Substitutions in a nanobody designed against a glyoxalase-related protein

The target was a glyoxalase-related protein domain-containing protein from Enterobacteriaceae.

Target sequence: MCNTPTPFLMARIAALSLTEHQNDILQAVDGFVVEDALNIRQLKLHARHTRNRLADAGIAVKLNHALELVSGAHGFRDWQAALAGLRERDGV

Starting nanobody, numbered sequentially rather than by an antibody scheme: QVQLQESGGGLVQAGGSLRLSCAASGGSSRPNAMAWFRQAPGKAREFAAGINLNIGSTDYEDSVKGRFTISRDNAKNTMYLQMNSLKPEDTAVYYCAARRRVSVYGVDVESSYDYWGKGTQVTVSS

Predicted structure:
Amino acid sequence: MCNTPTPFLMARIAALSLTEHQNDILQAVDGFVVEDALNIRQLKLHARHTRNRLADAGIAVKLNHALELVSGAHGFRDWQAALAGLRERDGV
Amino acid sequence: QVQLQESGGGLVQAGGSLRLSCAASGGSSRPNAMAWFRQAPGKAREFAAGINLNIGSTDYEDSVKGRFTISRDNAKNTMYLQMNSLKPEDTAVYYCAARRRVSVYGVDVESSYDYWGKGTQVTVSS
Repeated sequence: MCNTPTPFLMARIAALSLTEHQNDILQAVDGFVVEDALNIRQLKLHARHTRNRLADAGIAVKLNHALELVSGAHGFRDWQAALAGLRERDGV
Repeated sequence: QVQLQESGGGLVQAGGSLRLSCAASGGSSRPNAMAWFRQAPGKAREFAAGINLNIGSTDYEDSVKGRFTISRDNAKNTMYLQMNSLKPEDTAVYYCAARRRVSVYGVDVESSYDYWGKGTQVTVSS
């Protein structure tokens, strides 16, 4: 049986030209635990964690690209959509 | 650590309706996703409906689309499954599932869920 990663994450991988690193990206993104409600700080922590895990695998990714990837994994179309959605929910 | 408790199951005639509830308690953070899975007698457990709690998007198994509606009550930390136009083939034990960890897979993937309720029986008579 073949499980397909979420469409937004896959779209971000393709848009960033990272398809050859897809499996490493999936492993690096997967499994992060949000400590409280999802917010912008937690999303940035997830991005830093993902970038560090990719670096451990020998893959250098810019922080703003890591933000795009984790935004897709959380179900947002991209980082800007995550910012808009989370700022509105936080009331700031 | 998250505790899930289902309710609302029972016996109903074909064409009838039921509303299942899943109350989540415990844990230091709320789930990223919640879903209903169902297991008919002699069959594997399968996805019925799920919700991404970060953005509110929903997904449904094809045979329940248009008949089942998943929703949540933020104030009560409770997820619901409204089941309309029930058919005998909907007879199953319905399980509530939740995950706290971010998954790279959709809400329909059973192995992505860490917390499971004990299930509630739904029986649809013809």

All structures and binding outcomes here were computational predictions, not assay results.

In the first candidate, carrying N54->W and G106->A, predicted recognition of the target was far poorer than in the starting design. Binder N54, in CDR2, had rested against target L38 and hydrogen-bonded through its backbone to target R89, while G106, in CDR3, only grazed target T6. Tryptophan may have been too bulky, but no reliable pose emerged to show this.

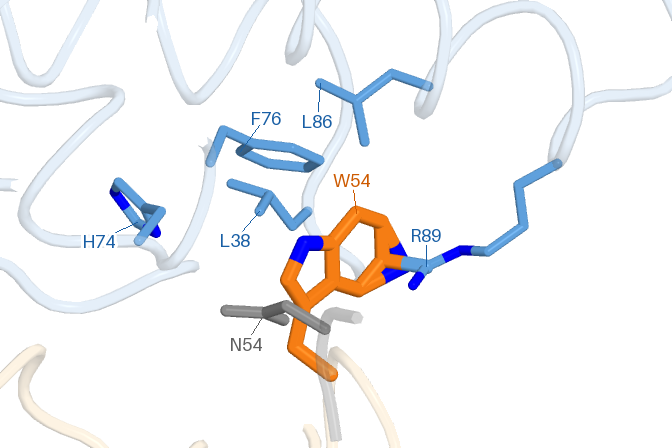
N54->W near target L38, H74, F76, L86 and R89, with the old side chain gray, the new one orange and target residues blue. These views use one predicted model apiece and draw its polar contacts as dashes; the discussion ignores those that don't recur across predictions.

With N32->M and I55->Y introduced, predicted affinity fell. Binder N32, in CDR1, had scarcely reached target V34, whereas I55 lay against target G75 and F76. The variant could not be placed confidently, leaving the cause unresolved.

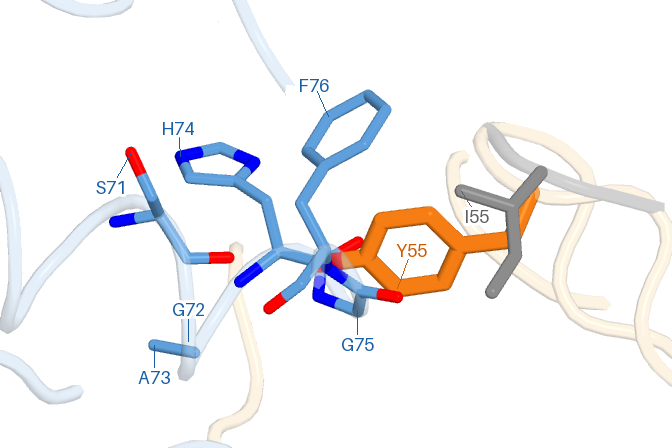
I55->Y, overlaid on the earlier pose, near target H74, G75 and F76.

With Y105->F and S111->D, the candidate likely ranked alongside the starting design, which was retained. Phenylalanine kept tyrosine's contacts with target N3, T4 and P5, suggesting that the hydroxyl was dispensable. Binder position 111 lost only a glancing contact with target N3.

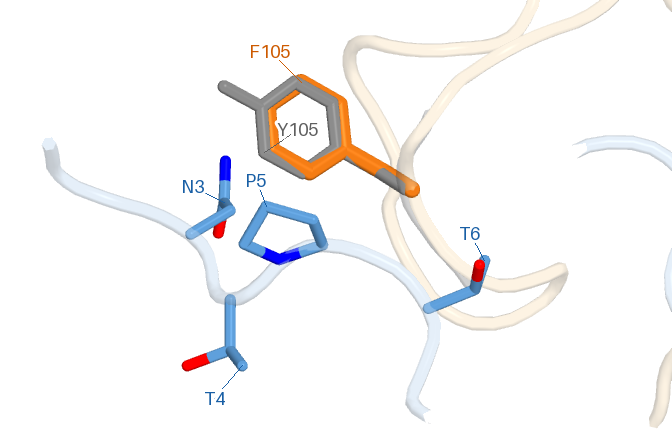
Y105->F near target N3, T4, P5 and T6.

Swapping in N54->H left the nanobody a stronger predicted binder. Histidine preserved the contact with target L38 and the backbone hydrogen bond to target R89, and also reached target V34. Its compact ring plausibly covered more of this nonpolar patch. This became the working design.

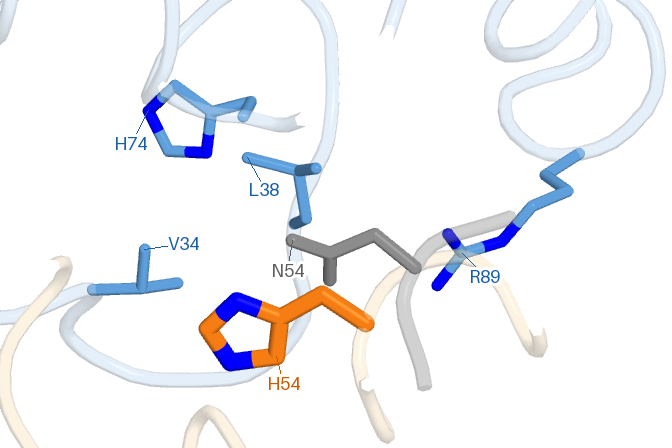
N54->H near target V34, L38, H74 and R89.

Introducing V104->P and Y105->L gave tighter predicted binding, and both were carried forward. Proline kept valine's backbone hydrogen bond with target T6 and its packing against target L26, V29 and D30, but gave up the contact with L9 and the hydrogen bond to D30. Leucine touched only target N3, while binder G106 gained a backbone hydrogen bond with target T4. Proline's rigidity may have favored a better loop shape, although the substitutions were not separated.

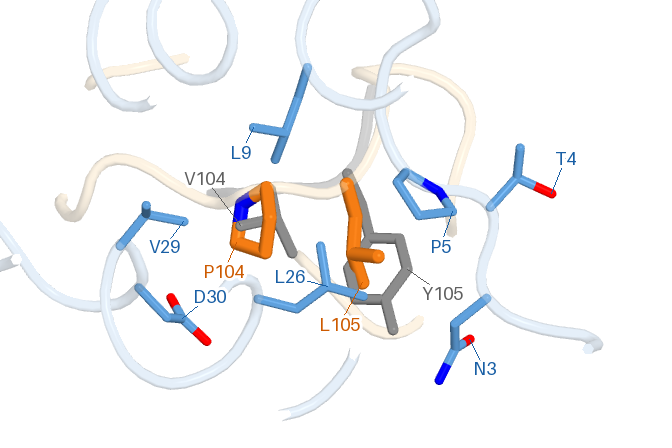
V104->P and Y105->L near target N3, T4, L26, V29 and D30.

The R30->S and P104->V variant, modelled with the target, seemed a far weaker binder. Binder position 30 merely shifted its faint contacts from target V34 and E35 to D36. Valine recovered its earlier contacts, but binder R101 lost a salt bridge with target D30, and binder G106 lost its bond with target T4. Those neighboring interactions may have outweighed what valine restored.

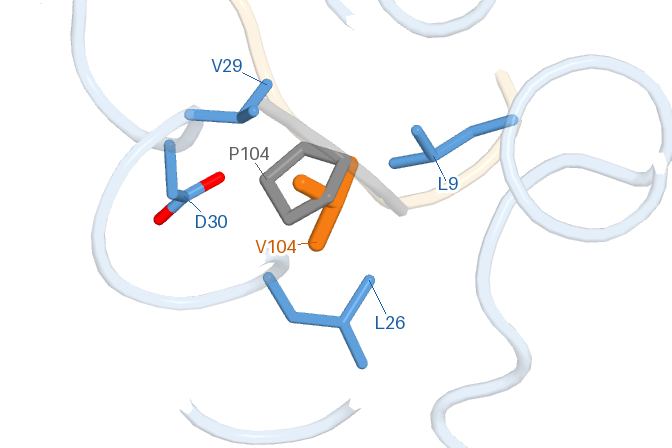
P104->V near target L9, L26, V29 and D30.

In the H54->A and V109->F candidate, computed recognition was far poorer, with no dependable pose. Alanine removed the ring that had covered target V34 and L38, while phenylalanine added bulk where valine had met target N3. Either could have been responsible.

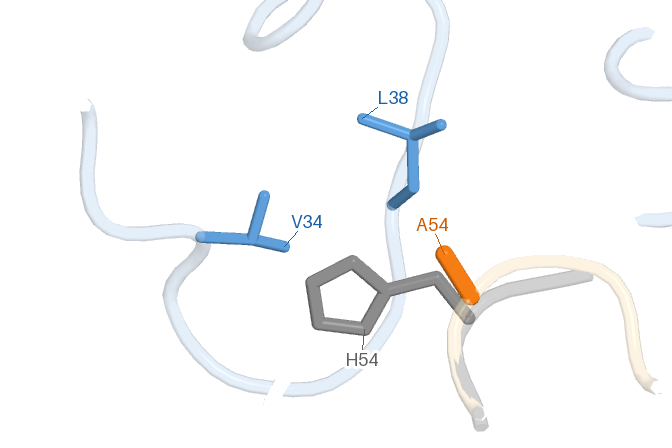
H54->A near target V34 and L38.

With P104->S alone, predicted affinity fell. Serine added hydrogen bonds to target T6 and D30 but, of proline's packing partners, kept only target L26. Binder R101 gained contact with target V33 and lost its salt bridge to D30. Extra hydrogen bonds apparently could not replace proline's packing and backbone restraint.

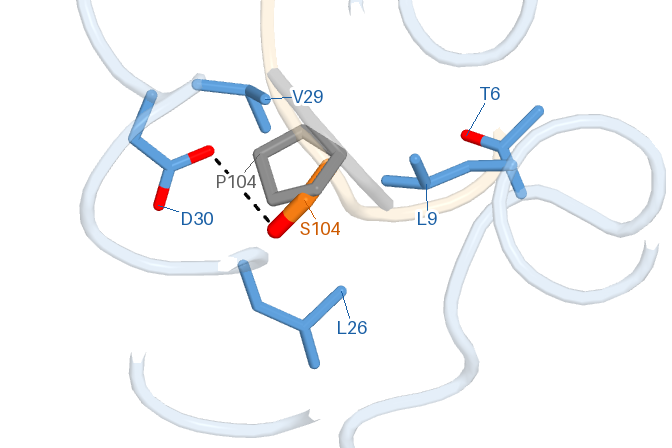
P104->S near target T6, L26, V29 and D30.

With G106->A and D108->S, the candidate was predicted to rank above the working design, and replaced it. Alanine kept the backbone hydrogen bond with target T4, and neither residue at binder position 108 touched the target consistently, so the contacts did not explain the gain. Alanine's acceptance here did suggest that tryptophan had been the first candidate's problem.

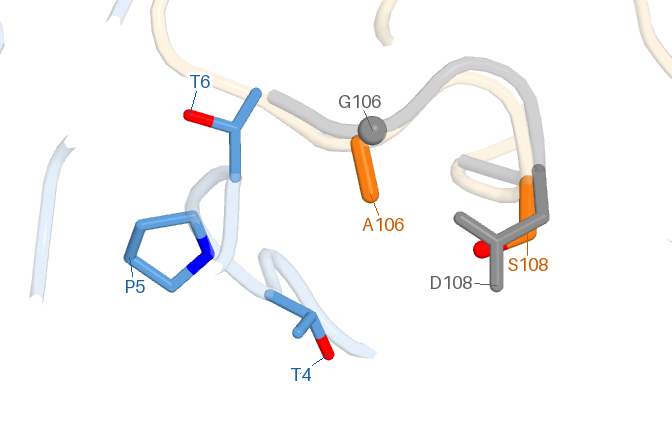
G106->A and D108->S with target T4, P5 and T6.

Swapping in I55->L and V109->D left an about equally good predicted binder, and neither was kept. Leucine, similarly sized and nonpolar, covered target G75 and F76 as isoleucine had. Aspartate maintained valine's contacts with target N3 and T4 and added a hydrogen bond to the T4 backbone, without net benefit for the pair.

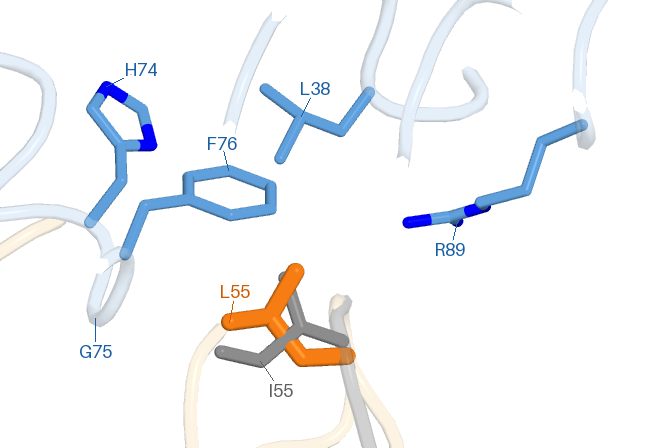
I55->L near target L38, G75 and F76.

Introducing V102->Y and L105->S gave much looser predicted binding and no trustworthy placement. Binder V102 had paired its backbone with target G31 and F32 and nestled against target F32, H46, A73 and H74. Tyrosine may have overfilled that site, though serine also removed the leucine side chain that met target N3.

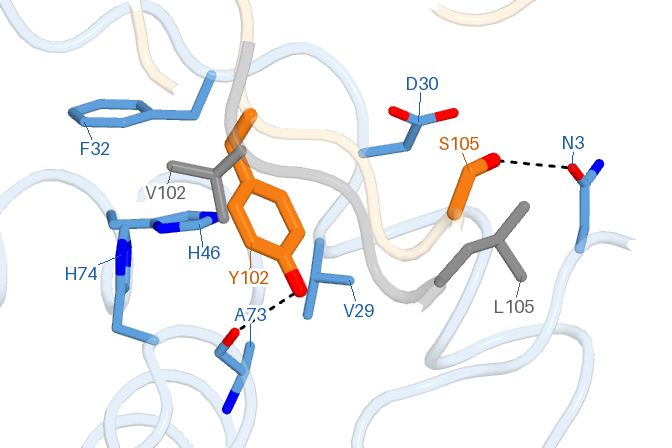
V102->Y and L105->S near target N3, F32, H46, A73 and H74.

The I55->Y and S103->A variant appeared a far weaker binder when modelled, and its pose was uncertain. Binder S103 had only brushed target T6, D30 and A73. Tyrosine at binder position 55 had now accompanied two losses, suggesting that it fitted poorly against target G75 and F76, although neither candidate isolated it.

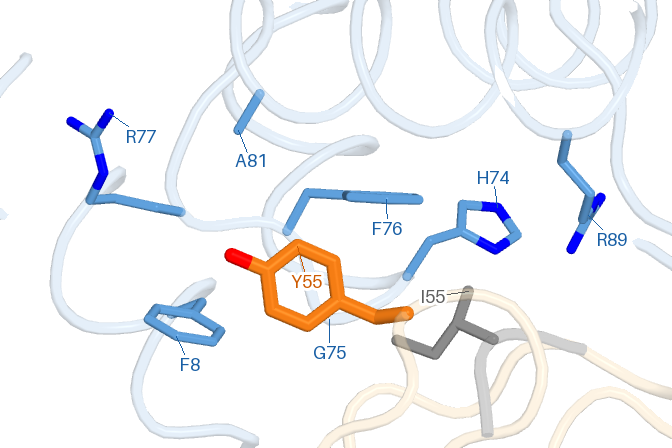
I55->Y near target H74, G75, F76 and R77.

In the S29->D and S103->D candidate, predicted recognition was far poorer. Binder S29 had leaned on target E35, and binder S103 lay near target D30. Both substitutions put negative charge near an acidic residue, so repulsion was plausible, but there was no convincing complex to inspect.

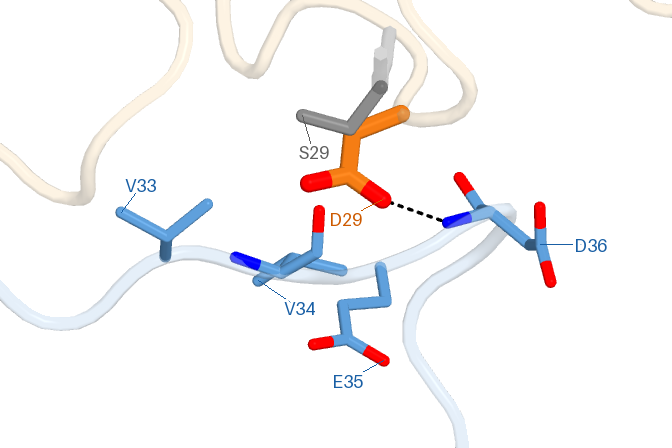
S29->D near target V33, V34, E35 and D36.

With V102->P and P104->D introduced, computed affinity fell sharply, and the binding arrangement was unresolved. Proline lacks a backbone amide hydrogen and could have disrupted the pairing with target G31 and F32. Aspartate brought charge where the binder had met nonpolar target L26 and V29 and acidic D30.

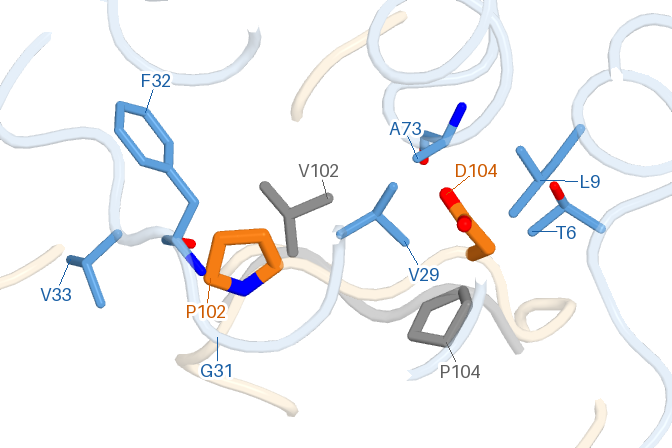
V102->P and P104->D, overlaid on the earlier pose, near target T6, V29, G31 and F32.

With I55->E and R101->N, the candidate likely ranked far below the working design and could not be positioned reliably. Glutamate placed charge where isoleucine had covered target G75 and F76. Neutral asparagine could not reproduce the salt bridge to target D30 made by arginine, which had also touched target G31. Both changes may have contributed.

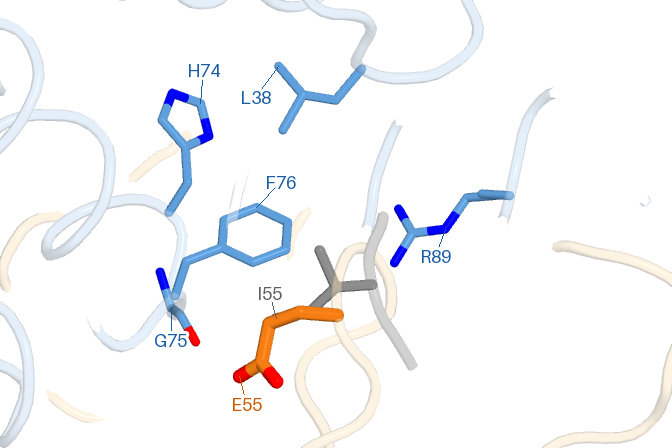
I55->E near target G75, F76 and R89.

Swapping in S29->A and L105->N left a weaker predicted binder. Alanine only skimmed target V34 and E35, where serine had packed against E35. Asparagine replaced leucine's packing with hydrogen bonds to target N3 and the T4 backbone, but binder V109 lost its contact with N3 and binder S111 its hydrogen bond there. The new bonds may have displaced existing interactions.

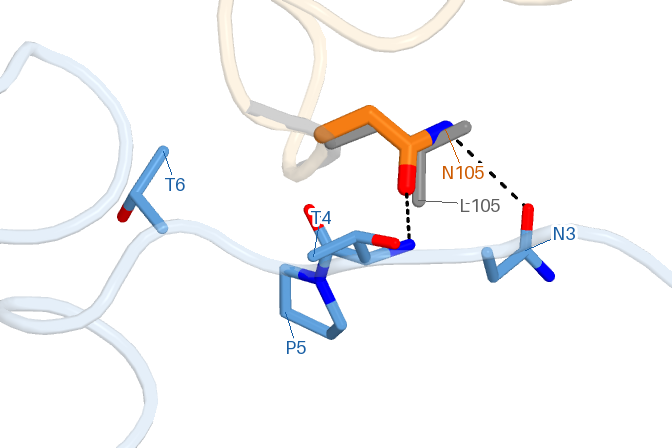
L105->N near target N3, T4, P5 and T6.

Introducing A106->F left predicted binding about steady. Phenylalanine retained the backbone bond with target T4 and added packing against target T6 and P7. There was apparently room for a ring but little reward, and alanine stayed.

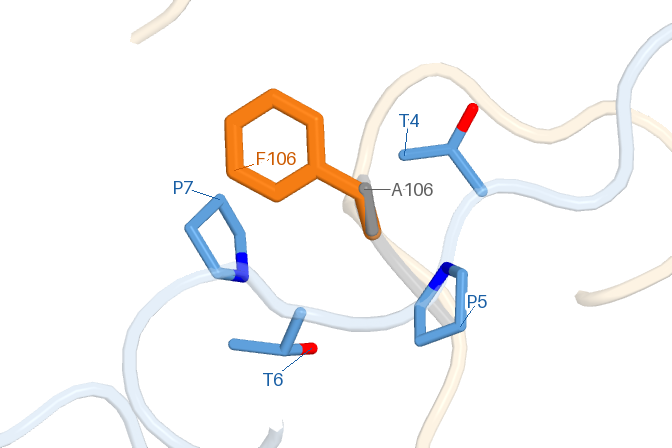
A106->F near target T4, P5, T6 and P7.

The best design overall carried N54->H, V104->P, Y105->L, G106->A and D108->S. It had a confidently modelled interface and was predicted to bind far better than the starting nanobody.

Final sequence: QVQLQESGGGLVQAGGSLRLSCAASGGSSRPNAMAWFRQAPGKAREFAAGINLHIGSTDYEDSVKGRFTISRDNAKNTMYLQMNSLKPEDTAVYYCAARRRVSPLAVSVESSYDYWGKGTQVTVSS

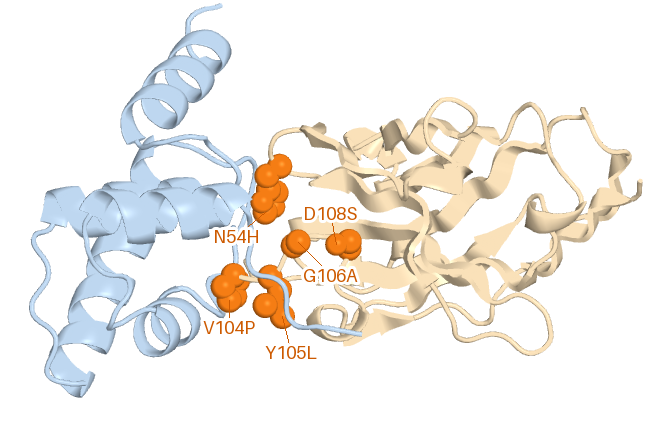
The whole final complex, with the target pale blue, the binder pale orange and side chains differing from the start as orange spheres.

The predictions favored an interface built around the binder's CDR3: positively charged R101 opposite target D30, compact V102 with its backbone paired to target G31 and F32, and rigid, nonpolar P104 against target L26 and V29. Binder L105, A106, V109 and S111 held the target's N-terminal loop, with latitude for phenylalanine at 106 or aspartate at 109. In CDR2, they favored histidine at 54 against target V34 and L38, and isoleucine or leucine at 55 against target G75 and F76, while binder N52 hydrogen-bonded to the backbone of target H74.

The predictions disfavored trading packing for polar side chains at binder position 104. More tentatively, because the evidence came from paired substitutions, they argued against small polar residues at 105, large aromatics at 54, 55 or 102, proline at 102, removal of the charge at 101, and acidic residues at 29, 55 or 103.